Client: A tryptophan, with its broad aromatic ring, stands out at this site on a DUF1264 domain-containing protein from leotiomyceta.

The target sequence is: MADPDYKPFKSIHEFLTAVHIYADEAKQGVTRYVEATHYCAHVLEHWLIRWELEDLRQCLIYDSHEQDAKLIGVEYMVSKEIYDSFEPEEQKLWHSHEFEVKSGMLILPKPAGYTDEEWETAELHAMEEIIHLYGKTWHFWQVDAGHEYPLGHPVLMGSAINADQLDLSEAMAKRNALFGVDHENKAKARKGLQSHQIHPNANSWWHDK

The starting minibinder, 74 residues long, is: MSDKEFLRSLGLDEVAEKPEALKKLMKIYKDFLVGNATEEDIDEAIEYFKDRDKEILEGLKKIKEYLRKRFKNQ

Predicted starting complex, target first:
Amino acid sequence: MADPDYKPFKSIHEFLTAVHIYADEAKQGVTRYVEATHYCAHVLEHWLIRWELEDLRQCLIYDSHEQDAKLIGVEYMVSKEIYDSFEPEEQKLWHSHEFEVKSGMLILPKPAGYTDEEWETAELHAMEEIIHLYGKTWHFWQVDAGHEYPLGHPVLMGSAINADQLDLSEAMAKRNALFGVDHENKAKARKGLQSHQIHPNANSWWHDK
Amino acid sequence: MSDKEFLRSLGLDEVAEKPEALKKLMKIYKDFLVGNATEEDIDEAIEYFKDRDKEILEGLKKIKEYLRKRFKNQ
């Protein structure tokens, strides 16, 4: 059998894990969440040599990191400059990453062949960049709800933006065990990361609370 | 190891004291480590700086050589 050239998938180079919540359920209080495995690539040409960090990333989202994982959604992430250029109604579809980074909810699992020190340096660098990005996430297949097939309309997803919205110890227990990490240690390592004012239109599904 | 100490370990002592060069070189190095950049991306940066900044160009070449040795056969 031929081995086709899957060029767009070869550009995927970032592996991260997150927890998503249903945006339309946020006002009722978070009662469920989705473990979401992201495989991301940079989109903008010559992005590495740009010194003013315009950033646009595209992510495929799966329900696990296993060979038989199901494709459940997509996410686009953009830098502040790009986000600020969007119309206000578009801006309201996007979420911030400050809490996910600062709390240790968001990680890049360590690949084989790296020392712990090397990866801690690399991961912290990635978080220093991601903390400033806005994301727009759509899920198409609610495998978490027991759906056998990818039925219905796309569903807008978000994430927790403060500690009172999700039982963090419960949500992180499986991820921590799976990758041998501790979200509290990640939070300690990330304590010094700078954040900035989150645009008032971001995280719009939380603002009525 | 600090960012300056890393560059000094590669023989880039003078560059390590220049804030903008330090920032650019360490960003490219760390992007490679985290998987955000490939060797091809570093080669593109080298081509860009050939006629623009000799010190950054030297730094990129040293970083590329270091990374090739560190991740040989991976």
């Amino acid at each position: 059998m031929a081995d086709p050239d899957y060029k767009p998938f070869k550009s995927i180079h970032e592996f991260l894990t997150a927890v998503h919540i249903y945006a339309d359920e946020a006002k009722q209080g978070v009662t469920r969440y989705v473990e979401a495995t992201h495989y991301c690539a940079h989109v903008l040409e010559h992005w590495l040599i740009r010194w003013e960090l315009e950033d646009l990333r595209q992510c495929l989202i799966y329900d696990s990191h296993e060979q038989d994982a199901k494709l459940i959604g997509v996410e686009y992430m953009v830098s502040k400059e790009i986000y600020d250029s969007f119309e206000p109604e578009e801006q309201k579809l996007w979420h911030s990453h400050e809490f996910e980074v600062k709390s240790g909810m968001l990680i890049l699992p360590k690949p084989a062949g790296y020392t712990d020190e090397e990866w801690e340096t690399a991961e912290l660098h990635a978080m220093e960049e991601i903390i400033h990005l806005y994301g727009k996430t759509w899920h198409f297949w609610q495998v978490d709800a027991g759906h056998e097939y990818p039925l219905g309309h796309p569903v807008l997803m978000g994430s927790a933006i403060n500690a009172d919205q999700l039982d963090l110890s419960e949500a992180m227990a499986k991820r921590n065990a799976l990758f041998g990490v501790d979200h509290e240690n990640k939070a300690k390592a990330r304590k010094g990361l700078q954040s900035h004012q989150i645009h008032p239109n971001a995280n719009s599904w939380w603002h009525d609370k | 190891m600090s960012d300056k100490e890393f560059l000094r370990s590669l023989g880039l002592d003078e560059v390590a004291e220049k804030p903008e060069a330090l920032k650019k070189l360490m960003k490219i190095y760390k992007d490679f480590l985290v998987g955000n950049a490939t060797e091809e991306d570093i080669d593109e940066a080298i081509e860009y700086f050939k006629d623009r900044d000799k010190e950054i160009l030297e730094g990129l070449k040293k970083i590329k050589e270091y990374l090739r040795k560190r991740f040989k056969n991976q």

Consultant: Every structure and binding outcome here is predicted, and none is measured. Each mutant of the binder is compared with the parent sequence, meaning the best design so far.

Client: Is the Met1 to Lys mutant predicted to bind less well than the parent sequence?

Consultant: No, about as well, so Met1 stays. The substitution adds a positive side chain to the opening loop, but neither version has a reliable placement on the target.

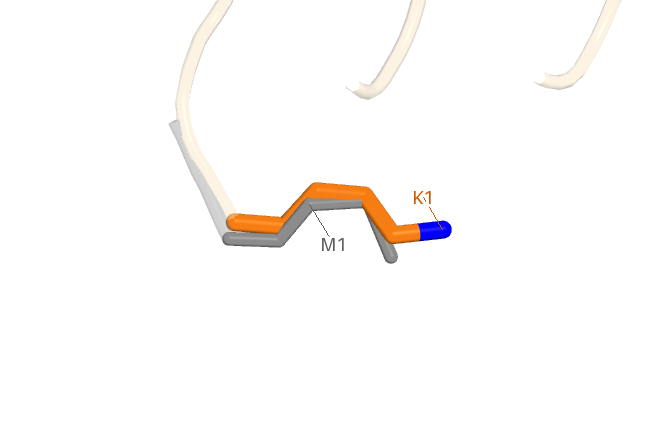
Binder Met1 to Lys, with the old side chain gray and the new one orange; target residues, otherwise blue, are too distant to appear. Dashes in these pictures mark polar contacts in a single prediction; only those that persist from model to model count as bonds in the text.

Client: With Arg70 to Lys, does the binder become less sticky?

Consultant: Yes, less sticky in the prediction. Lysine keeps the positive charge in the fifth helix but offers fewer hydrogen-bond donors. Without a dependable arrangement for either complex, I cannot name a lost contact.

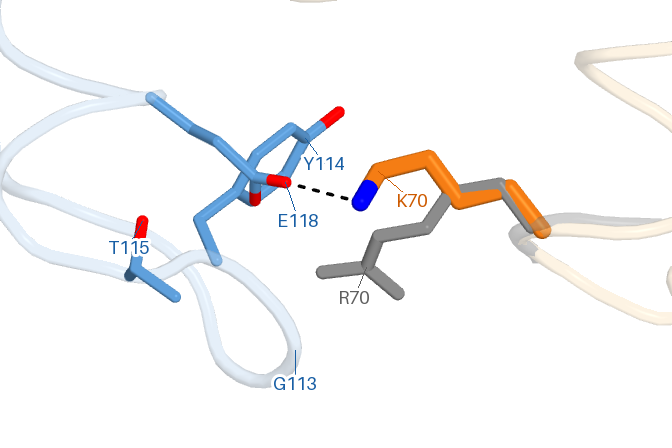
Binder Arg70 to Lys, with target Gly113, Tyr114, Thr115 and Glu118.

Client: Pick the word for binding with Asp31 to Leu: stronger or weaker?

Consultant: Weaker, as modelled. An acidic side chain in the third helix becomes hydrophobic. Neither version docks convincingly, so the cause remains open.

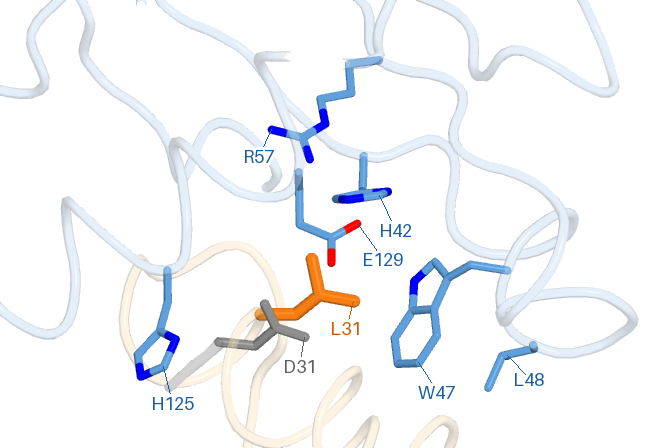
Binder Asp31 to Leu, with target residues including Trp47, His125 and Glu129.

Client: Does Lys30 to Arg retain, exceed or fall short of the parent's binding?

Consultant: It is predicted to fall short. This third-helix position stays positive, so side-chain shape may matter, though the placement is too uncertain to show how.

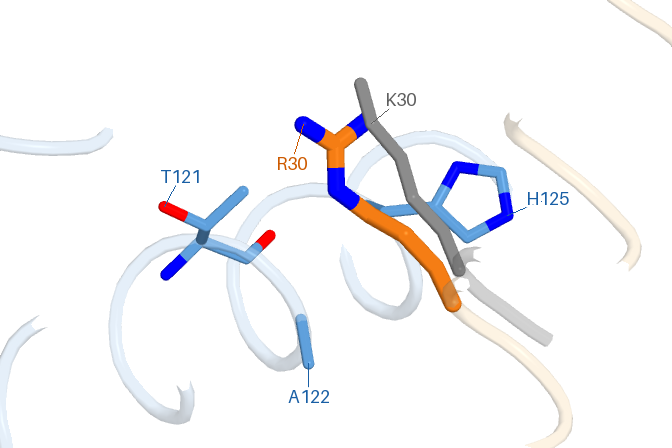
Binder Lys30 to Arg, with target Thr121, Ala122 and His125.

Client: Does the Lys54 to Pro mutant bind less well?

Consultant: No, computed binding is about equal, and the parent sequence is unchanged. Proline removes a charge and restricts the backbone in the fifth helix, and the binder still finds no clear seat.

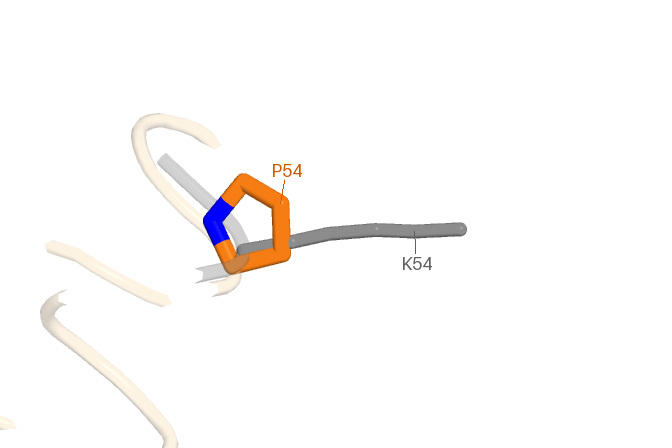
Binder Lys54 to Pro, with no target residue close enough to draw.

Client: Does Asn36 to His make the binder less sticky?

Consultant: No, it is predicted to become far stickier, and His36 enters the parent sequence. The binder now has a defined placement. From its loop, the histidine rests against target His13 and His42 and hydrogen-bonds to target Glu14. Its ring probably suits this patch by combining hydrogen bonding with a flat packing surface larger than asparagine's amide.

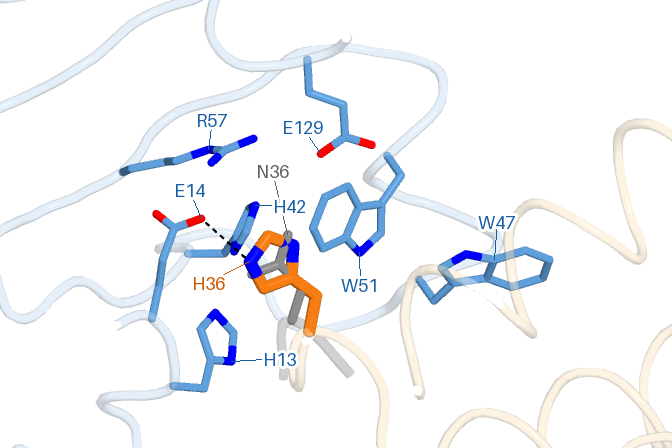
Binder Asn36 to His, with target residues including His13, Glu14 and His42.

Client: Stronger or weaker with Lys27 to Arg?

Consultant: Far weaker, by prediction. Lys27, in the third helix, forms a salt bridge with target Glu129. Arginine keeps that bridge and adds packing against target Trp51, so the contacts do not explain the loss. Its bulkier tip may be harder to accommodate.

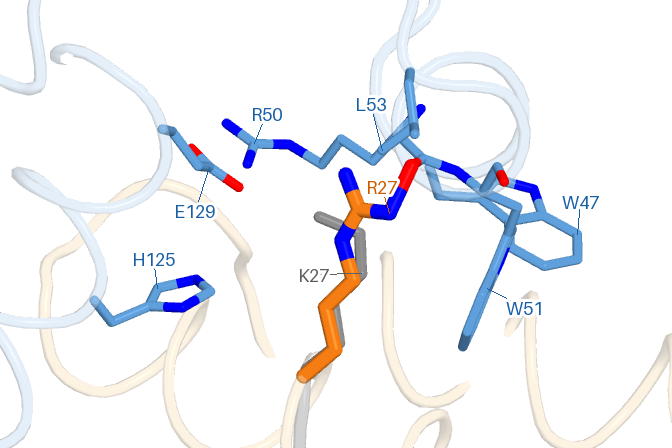
Binder Lys27 to Arg, with target residues including Trp51 and Glu129.

Client: Does Ala37 to Ile match, exceed or fall short of the parent?

Consultant: It exceeds the parent's predicted binding and is carried forward. Alanine in this loop has no lasting target contact, while isoleucine grazes target Trp47 and Arg50. The backbone of binder His36 gains a hydrogen bond to target His13. Meanwhile, target Trp47 loses its packing with binder Ile28 and its hydrogen bond with binder Asp31. The benefit may come from the loop settling differently.

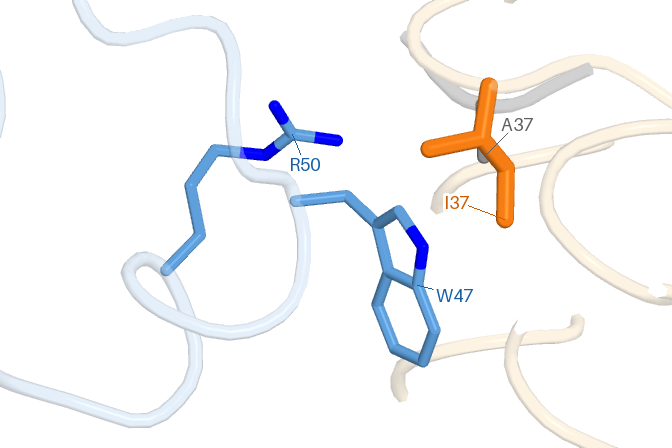
Binder Ala37 to Ile, with target Trp47 and Arg50.

Client: Does the Ile42 to Val mutant bind less well?

Consultant: No, it is expected to bind about as well, so Ile42 stays. Neither side chain in the fourth helix engages the target consistently. Binder Glu44 gains packing and a hydrogen bond with target His46, without evident benefit.

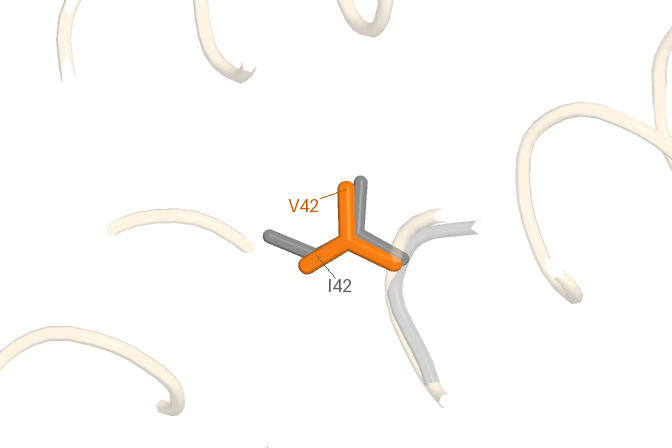
Binder Ile42 to Val, with no target residue within drawing range.

Client: Is the binder less sticky with Leu33 to Ser?

Consultant: Yes, far less sticky in the model. Leu33, in the third helix, hydrogen-bonds through its backbone to target Tyr114. Serine could make that bond too, yet the mutant has no trustworthy placement. I infer that leucine's hydrophobic bulk or helix preference holds this backbone in position.

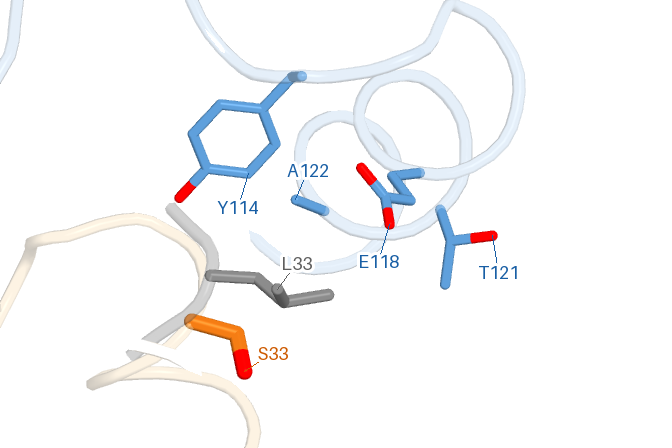
Binder Leu33 to Ser, with target Tyr114, Glu118, Thr121 and Ala122.

Client: Which word fits Ala45 to Phe, stronger or weaker?

Consultant: Neither; predicted binding is about equal, and Ala45 stays. Alanine in the fourth helix already lies against target Trp47. Phenylalanine reaches target Trp51 as well, but a methyl group appears sufficient.

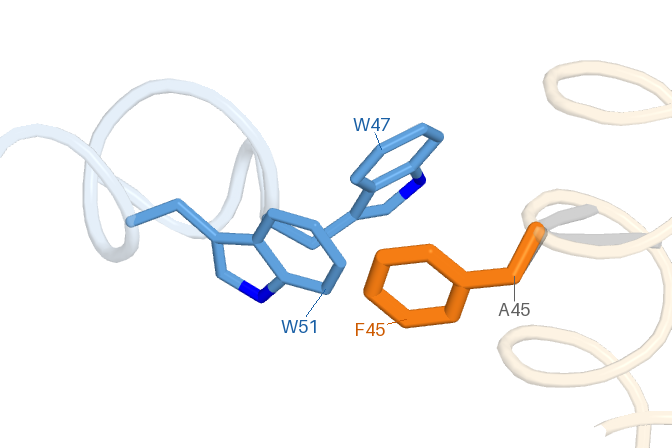
Binder Ala45 to Phe, with target Trp47 and Trp51.

Client: Does Asp41 to Ile retain, exceed or fall short of the parent's binding?

Consultant: It retains it, as computed, and is not adopted. Aspartate in the fourth helix has no persistent contact in this parent. Isoleucine meets target Trp47, as binder Phe49 now does, but the extra hydrophobic contact brings no clear gain.

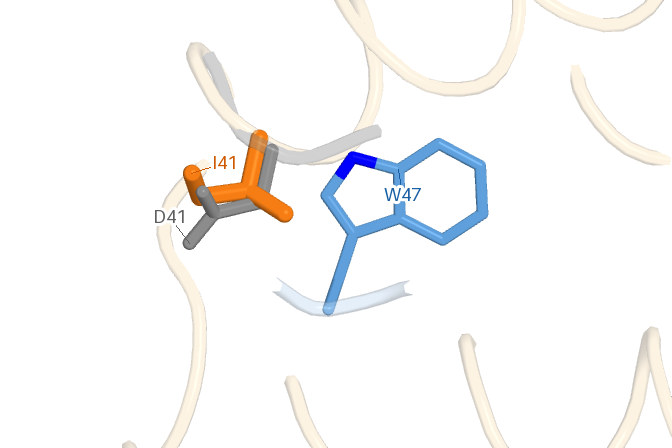
Binder Asp41 to Ile, with target Trp47.

Client: Does the Phe49 to Tyr mutant bind less well?

Consultant: No, it is predicted to bind better, and Tyr49 joins the parent sequence. Phenylalanine in the fourth helix leans on target Trp51, whereas tyrosine keeps no regular target contact. The contacts leave the gain unexplained, though a hydroxyl might suit a partly exposed position.

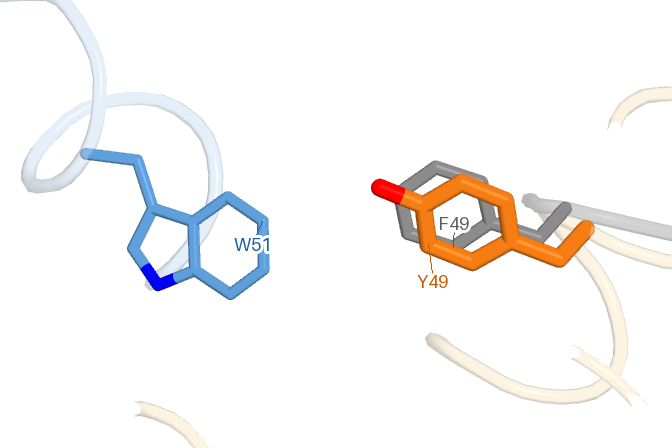
Binder Phe49 to Tyr, with target Trp51.

Client: With Asn73 to Gly, does the binder lose stickiness?

Consultant: No, it is modelled as about equally sticky, so Asn73 stays. Glycine removes the amide and adds flexibility to the terminal loop, where neither residue holds on to the target.

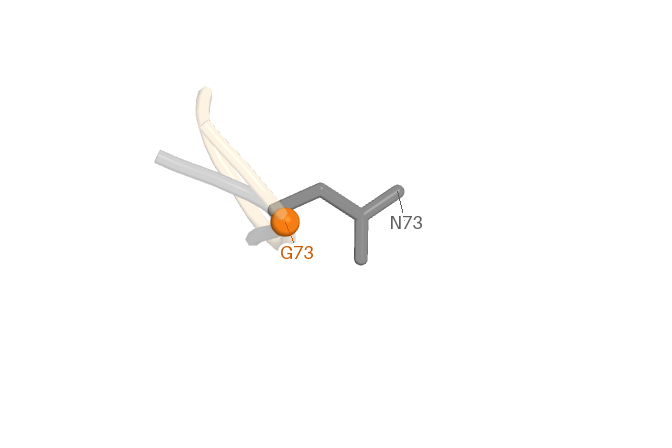
Binder Asn73 to Gly, with no target residue near enough to show.

Client: Is binding stronger or weaker with Ile37 to Val?

Consultant: Weaker, in the prediction. Valine loses isoleucine's light touch on target Trp47 and Arg50, although binder Leu33 gains packing against target Tyr114. Since both alanine and valine fare worse than isoleucine, reach seems to matter at this loop position.

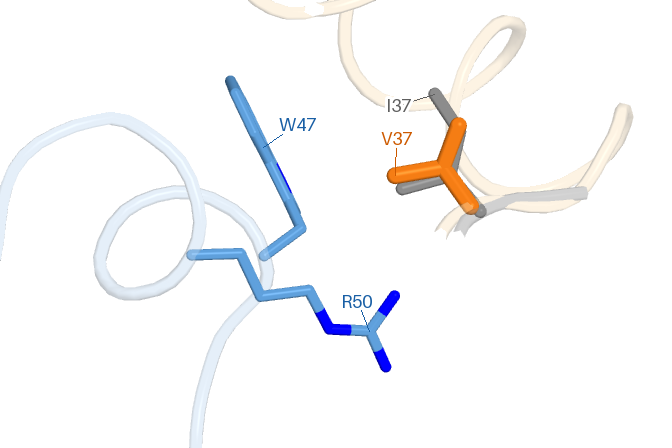
Binder Ile37 to Val, with target Trp47 and Arg50.

Client: Which design comes out best overall?

Consultant: The one combining Asn36 to His, Ala37 to Ile and Phe49 to Tyr. It is predicted to bind far better than the start, with a confidently modelled interface.

Its sequence is: MSDKEFLRSLGLDEVAEKPEALKKLMKIYKDFLVGHITEEDIDEAIEYYKDRDKEILEGLKKIKEYLRKRFKNQ

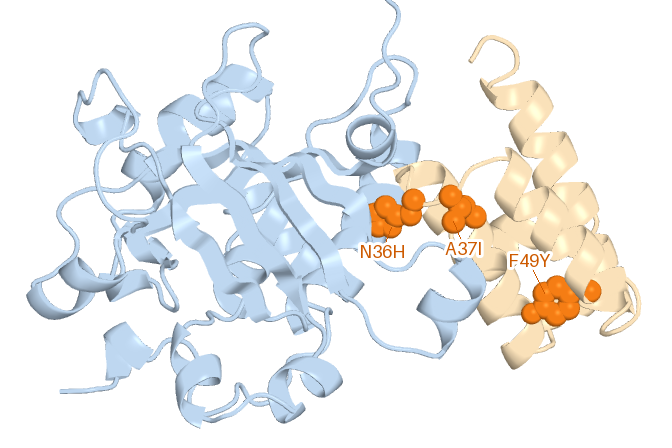
The final complex, with the target pale blue, the binder pale orange and the side chains that differ from the start as orange spheres.

Client: What does this target want from a binder?

Consultant: The predictions favor histidine at binder position 36, set against target His13 and His42 and hydrogen-bonded to target Glu14. In the final complex, its backbone bonds to target Arg50. They also favor isoleucine's reach at position 37 and, for less clear reasons, tyrosine at 49.

Along the binder's third helix, Lys27 pairs with target Glu129, and Lys30 lies against target Thr121 and His125. Binder Asp31 hydrogen-bonds to that histidine despite the like charge of nearby Glu129. The backbone of binder Leu33 bonds to target Tyr114, and binder Val34 covers target Ala122.

Farther along, binder Asp41 and Ala45 rest on target Trp47, binder Tyr48 on target Leu48, and binder Phe71 on target Tyr114. Binder Arg70 forms a salt bridge with target Glu118 and a hydrogen bond to the backbone of target Gly113, which may explain why arginine is preferred there.

The predictions argue against swapping lysine and arginine at binder positions 27, 30 and 70, or placing leucine at 31, although the results at 30, 31 and 70 come from designs with uncertain placement. They also disfavor serine at 33 and smaller side chains at 37, and show no clear reward for more hydrophobic bulk at 41 or 45.